# Nanobody variants against an MmcQ/YjbR family DNA-binding protein

Target, an MmcQ/YjbR family DNA-binding protein: MTKETITKINREPDFCRIYGSVFLTSDPKYKRMARYVVYLETEEAFANLMVFKEENKLFADKPGLWYPAPAHDFADYVLFVTTNRAFADFSVYYTKSRSFAGCRQ

Starting nanobody, numbered sequentially along the chain: QLQLQESGPGLVKPSETLSLTCTVSGGPVLVEPGYSGWIRQPPGKGLEWIGHIRETGLTNYNPSLENRVTISVDTSKNQFSLKLSSVTAADTAVYYCARLDIDYETLEHRGQGTLVTVSS

The predicted pose of the binder on its target:
């Protein structure tokens, strides 16, 4: 009997691995350049990804640790911020605790 | 000539799972760029976004429904689906499948809608 593997490989979505220098913009001219469209949540429970803002680029070295890039040319990722959740790829909550950074389980 | 058509039971008992299928004709079920998704309109209320899936397989759900919603795709049948678990009377609504335009943030195409009533 062939055993069907019920084990879904629950791979984390690719956005869960974002770290480093991140350029966030709401300027429409960058929308087609952006790797993802994101929504910024004001409630932790609603977010897909918890992000800790690093003040030093060298410390933004694990998923969910983002250093704000000053321009798209200095960014590892360009993300467009939408005001409408229905048009976002995923949502972000900025946590003040570095240990909480990352995708929700 | 893209067309979307909802199908599924019109009556669902409380606590059970609402299951709908959207059949896409005149174009592929997943398109770059774009979202394929579900919206609903409860009686006497406005449209409520349920969630969507993108050509990459990435899903995004309304947070108020997130723990009860699954959207999936069957590319071989050119269909995508909605499962909403643990329904109550509050889930009674007209359900629409839709194609959303990412660039203009508009509802590009929508099905006719199907009424789903949650009742004993």

All structures and binding effects here are computed predictions, with no experimental measurements behind them.

## CDR3 and the edge of CDR1

Q: What does D103L+E108A do in the nanobody's CDR3?

A: It comes out far ahead in the prediction and becomes the reference, the best design so far, on which new mutations are made and judged. D103 only grazes target K31 and R32, whereas L103 packs against both and makes a backbone hydrogen bond to K31. Leucine plausibly suits their long hydrocarbon stems. Position 108 has no steady contact, though its mutation may contribute.

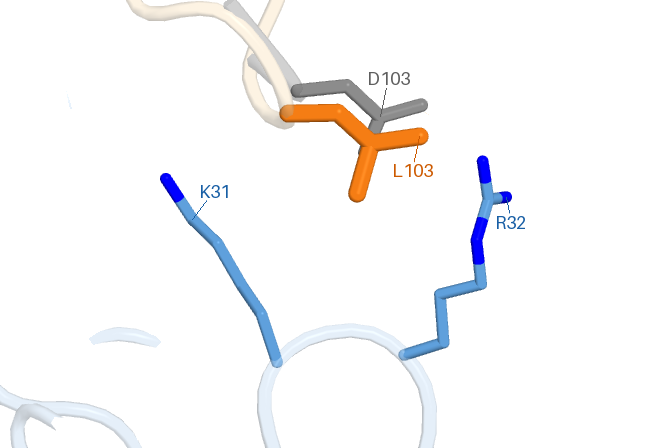
D103L beside target K31 and R32, with the old side chain gray, the new one orange and target residues blue. Dashes in these pictures mark polar contacts in a single prediction; some don't hold up in repeat predictions, and the text doesn't count them.

Q: How does L103E+A108D, making both positions acidic, compare?

A: A weaker binder is expected, so the reference stays. E103 keeps the backbone bond to target K31 but loses leucine's packing, a likely cost. Position 108 still does not engage the target.

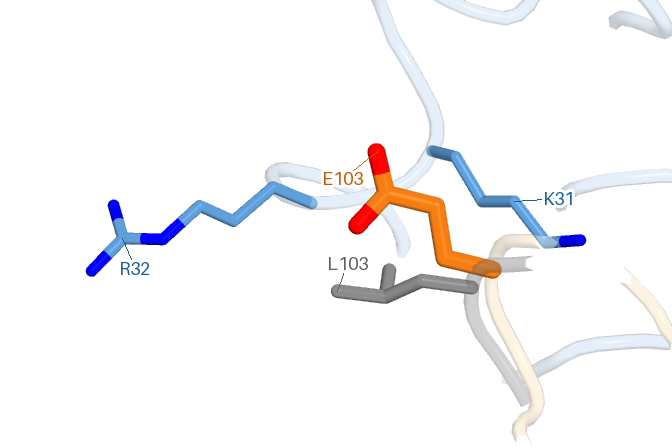
L103E beside target K31 and R32.

Q: What about P33G+L103E, which also alters CDR1?

A: This step is predicted to be helpful and is carried forward. Here E103 trades the packing for a salt bridge to target R32, keeping the backbone bond. Neither P33 nor G33 makes a lasting contact. Glycine might let CDR1 settle differently, but its share is not isolated.

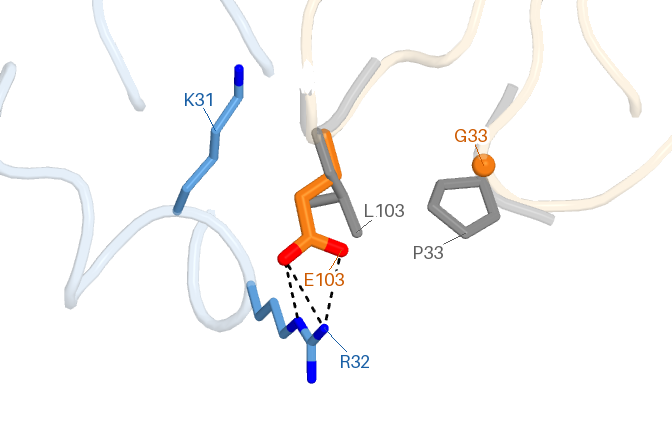
P33G+L103E with target K31 and R32.

Q: What follows from shortening CDR3 side chains with E103D+E105A?

A: The variant falls far behind in the prediction. In the reference, E103 pairs with target R32, while E105 forms a salt bridge to K31, hydrogen-bonds to T82 and rests against F87. Alanine cannot supply those polar contacts, and aspartate has less reach. Either could matter, as the variant cannot be placed reliably on the target.

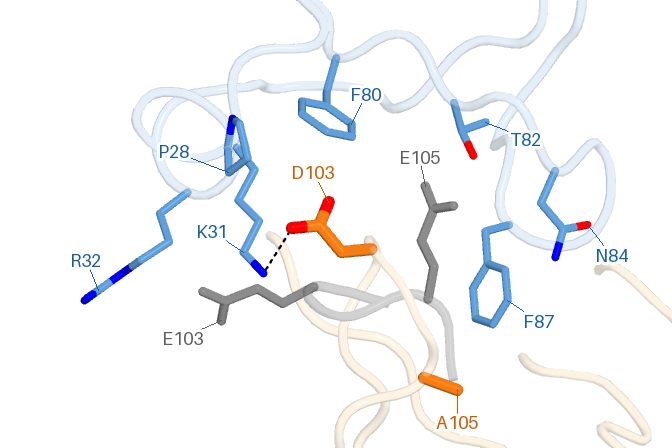
E103D+E105A near target K31, R32, T82 and F87.

## Around the target's F87–D89 loop

Q: How does Y35N+L100I, in CDR1 and CDR3, fare?

A: It is predicted to be very harmful. Binder Y35 hydrogen-bonds to the target backbone at F87, A88 and D89, and to the D89 side chain. Both Y35 and L100 lie against F87. The variant's placement is uncertain, but asparagine probably falls short of the loop, and isoleucine's different branching may fit poorly.

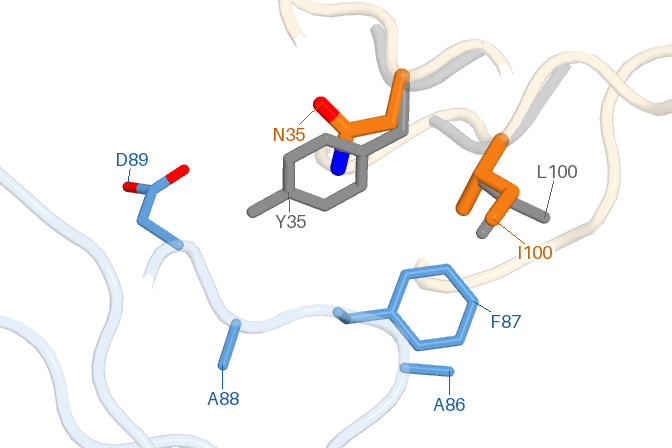
Y35N+L100I laid onto the reference pose, beside target A86 through D89.

Q: And Y35G+N60Y, across CDR1 and CDR2?

A: This is expected to be a much weaker binder, and no dependable complex emerges. Glycine removes the whole Y35 side chain. Binder N60 bonds to the backbone of target A88 and sits against D89, where a bulky tyrosine may crowd the loop.

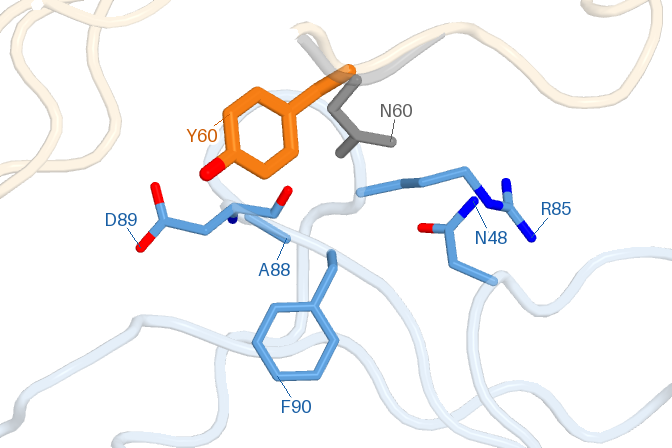
N60Y overlaid on the reference pose, near target R85, A88 and D89.

Q: What does Y35F+N60P do at the same positions?

A: The prediction puts it far behind, with no clear binding arrangement. Phenylalanine keeps the ring of Y35 but lacks its hydrogen-bonding hydroxyl. Proline removes the N60 amide and constrains the backbone. Lost bonds to the target loop are a plausible cause, though the hydroxyl is not tested alone.

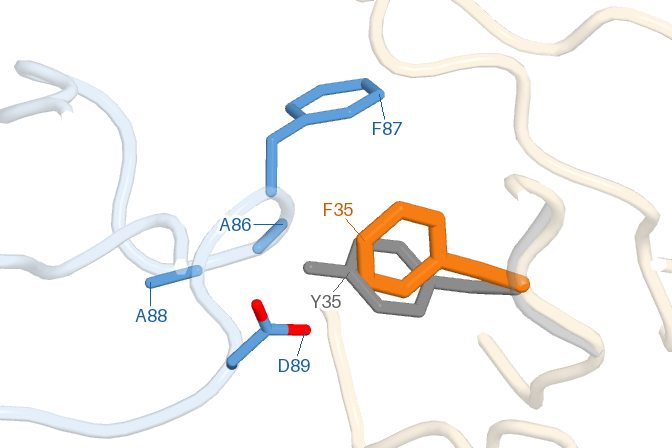
Y35F placed on the reference pose, beside target A86 through D89.

Q: What happens with L58F+L100F, in CDR2 and CDR3?

A: Much weaker binding is predicted. Binder L58 nestles against target F15, Y36 and D89, and L100 against F87. Phenylalanine is also hydrophobic, so size or shape may be the difficulty, although the variant's fit is unresolved.

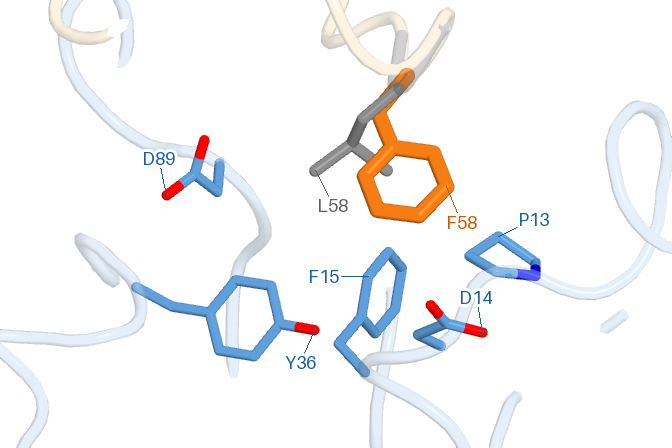
L58F near target F15, Y36 and D89.

Q: Where does L100G+E105R, within CDR3, rank?

A: It lands far behind in the prediction, without a trustworthy placement. Glycine leaves no side chain to cover target F87. Arginine replaces the acidic partner of target K31 with a like charge, which probably repels it.

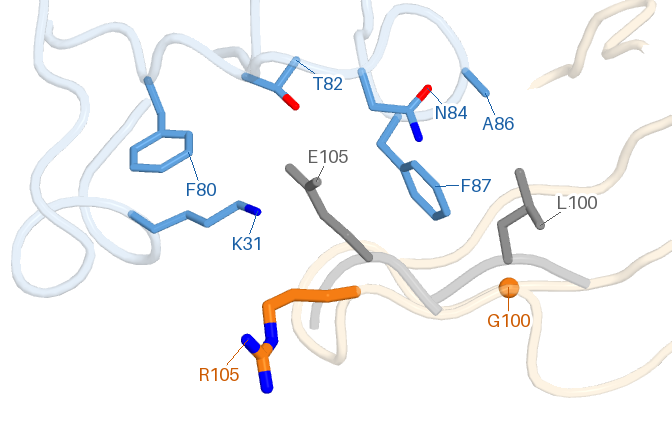
L100G+E105R laid onto the reference pose, near target K31, T82 and F87.

## CDR3 at the K31–R32 helix

Q: What is the effect of E103L+L107I?

A: The variant is expected to be a stronger binder and becomes the reference. L103 gives up the salt bridge to target R32 but regains packing against K31 and R32, with the backbone bond intact. That exchange may be favorable, though L107I could contribute despite making no steady contact before or after.

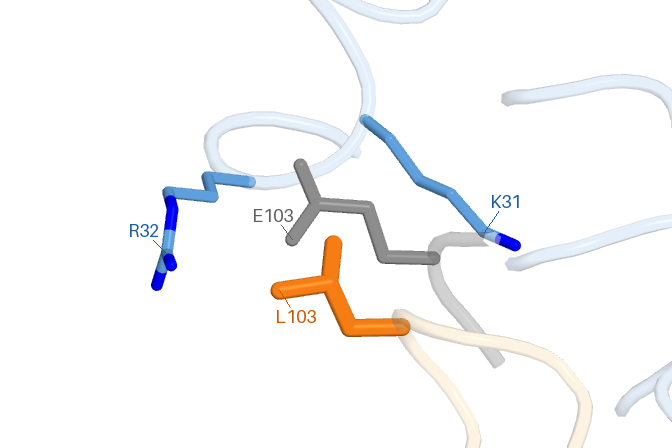
E103L beside target K31 and R32.

Q: How does L103Y+E105D compare?

A: It comes out behind in the prediction. Y103 still leans on target R32 but loses both the packing and the backbone bond with K31. D105 retains the K31 salt bridge and F87 contact, yet drops the hydrogen bond to T82, perhaps because it is shorter.

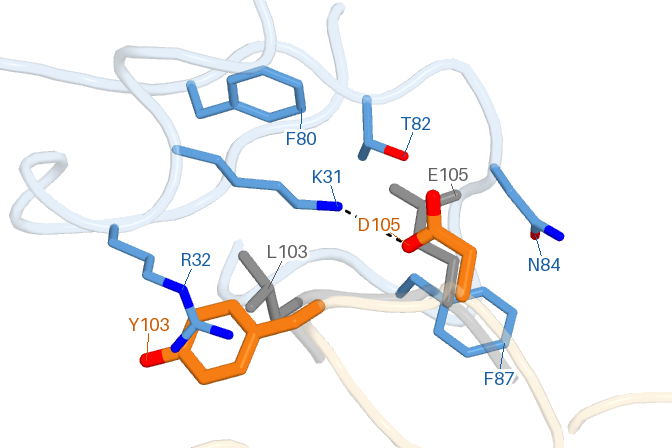
L103Y+E105D near target K31, R32, T82 and F87.

## F87 and its surroundings

Q: What comes of D101L+T106L in CDR3?

A: The pair is predicted to be very harmful, leaving the complex poorly defined. Binder D101 and T106 only brush target F87, so direct contacts do not explain the result.

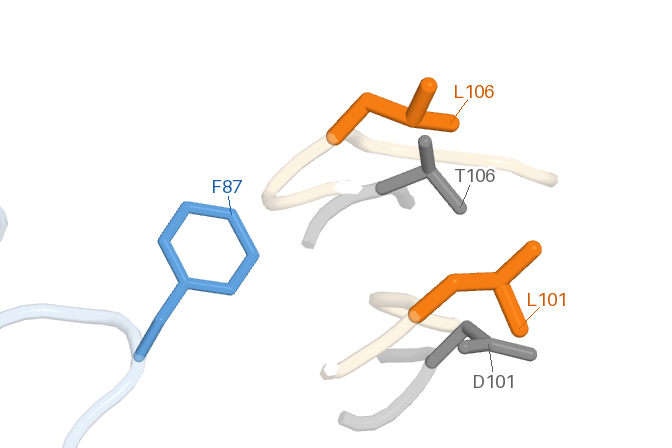
D101L+T106L beside target F87.

Q: What about the aromatic pair H52W+E105F, in CDR2 and CDR3?

A: A far weaker binder is expected, with no reliable placement. Binder H52 hydrogen-bonds to the backbone of target A86 and A88, where tryptophan may be too large. F105 cannot reproduce glutamate's bonds to target K31 and T82.

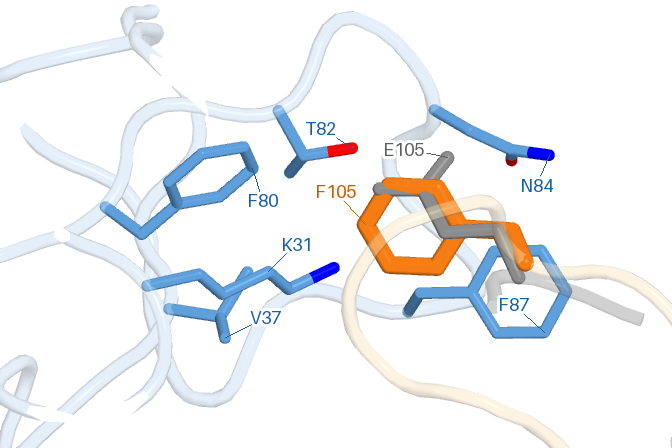
E105F near target K31, T82 and F87.

Q: How does Y35I+T56N, in CDR1 and CDR2, turn out?

A: It trails far behind in the prediction, and its position on the target is uncertain. Isoleucine has neither the ring nor the hydroxyl that Y35 presents to the target loop. Since binder T56 has no steady contact, Y35I is the likelier cause.

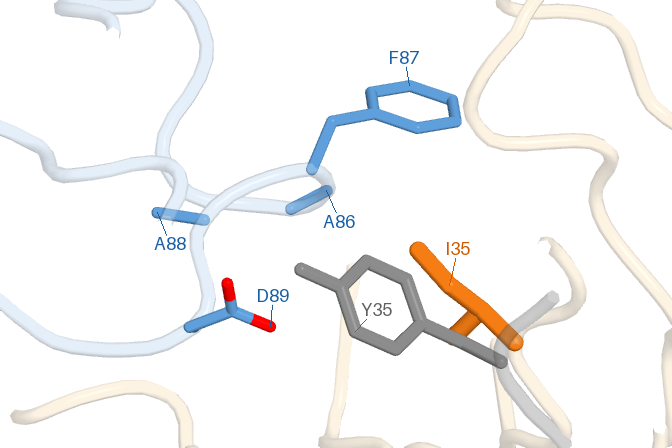
Y35I overlaid on the reference pose, beside target A86 through D89.

Q: What does D101V+T106V do in CDR3?

A: It is predicted to be harmless, ranking about level, and the reference is kept. Both valines skim target F87, as the original residues do. The contrast with the leucine pair suggests that size or branching matters more here than polarity.

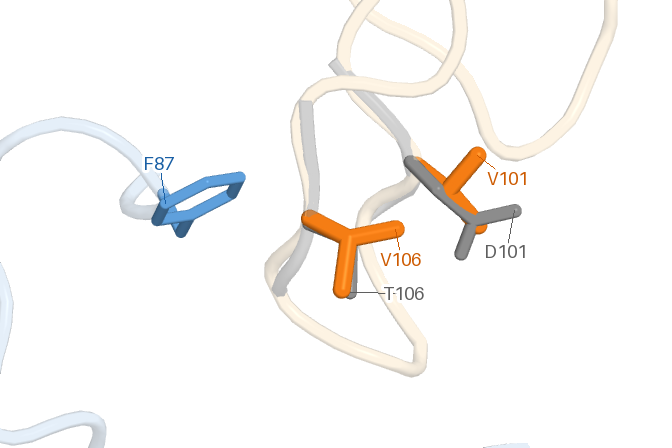
D101V+T106V beside target F87.

Q: And T56S+T106E, in CDR2 and CDR3?

A: This step is predicted to be harmful. Binder position 56 still makes no lasting contact, and 106 still only grazes target F87. The contacts offer no explanation.

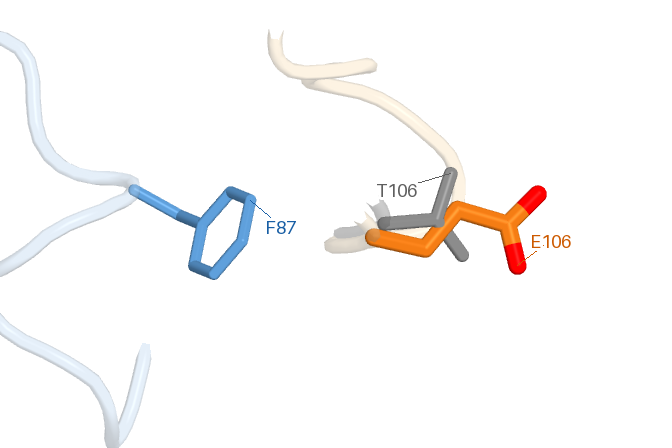
T106E beside target F87.

Q: How does L103E+T106L fare in CDR3?

A: It comes out far behind in the prediction. E103 keeps the backbone bond to target K31 but loses the packing, without gaining a salt bridge to R32. L106 makes only slight contact with F87. Both variants carrying it rank far lower, which hints at a cost without isolating one.

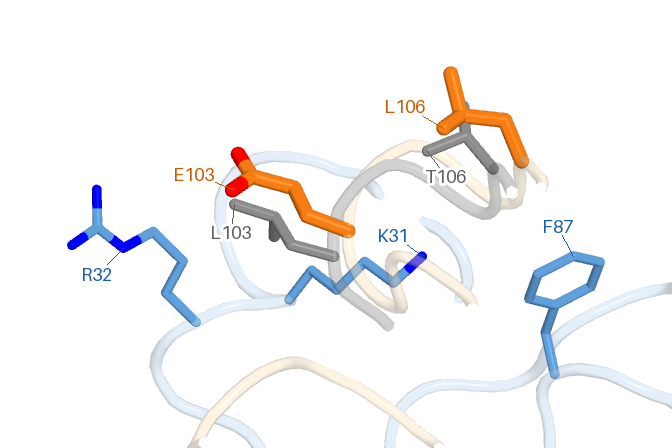
L103E+T106L with target K31, R32 and F87.

## The whole interface

The best design carries P33G+D103L+L107I+E108A and comes out far ahead of the start in the prediction, with a confidently modelled interface.

Its sequence: QLQLQESGPGLVKPSETLSLTCTVSGGPVLVEGGYSGWIRQPPGKGLEWIGHIRETGLTNYNPSLENRVTISVDTSKNQFSLKLSSVTAADTAVYYCARLDILYETIAHRGQGTLVTVSS

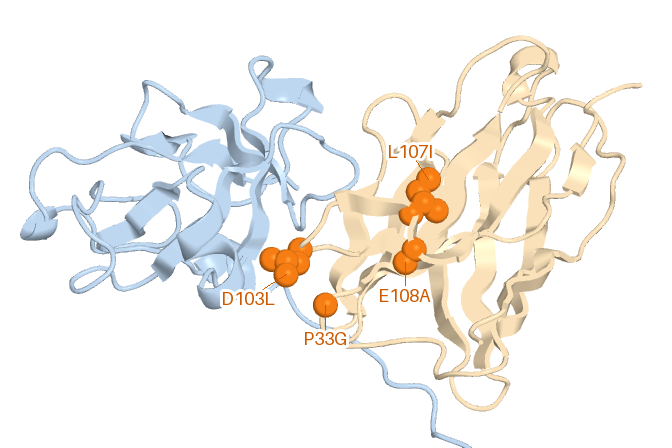
The final complex, with the target pale blue, the binder pale orange and side chains that differ from the start as orange spheres.

The predictions favor a binder that hydrogen-bonds to the backbone of the target's A86–D89 stretch through Y35, H52 and N60, and pairs R54 with target D89. Hydrophobic contacts surround these bonds: binder L58 meets target F15, L100 meets F87, W49 meets R85 and A86, and P63 meets F46 and R85. Binder W49, R54 and P63 are never varied, so their roles rest on modelled contacts alone.

At the target helix, the predictions favor leucine at binder position 103 to cover K31 and R32, although glutamate can serve when it pairs with R32. At 105 they favor glutamate, which reaches both K31 and T82.

They disfavor variants that replace Y35, enlarge H52 or L58, put tyrosine or proline at 60, alter L100, remove the acid at 105, or place leucine or glutamate at 106. Because every step changes two residues, each single-position preference remains an inference.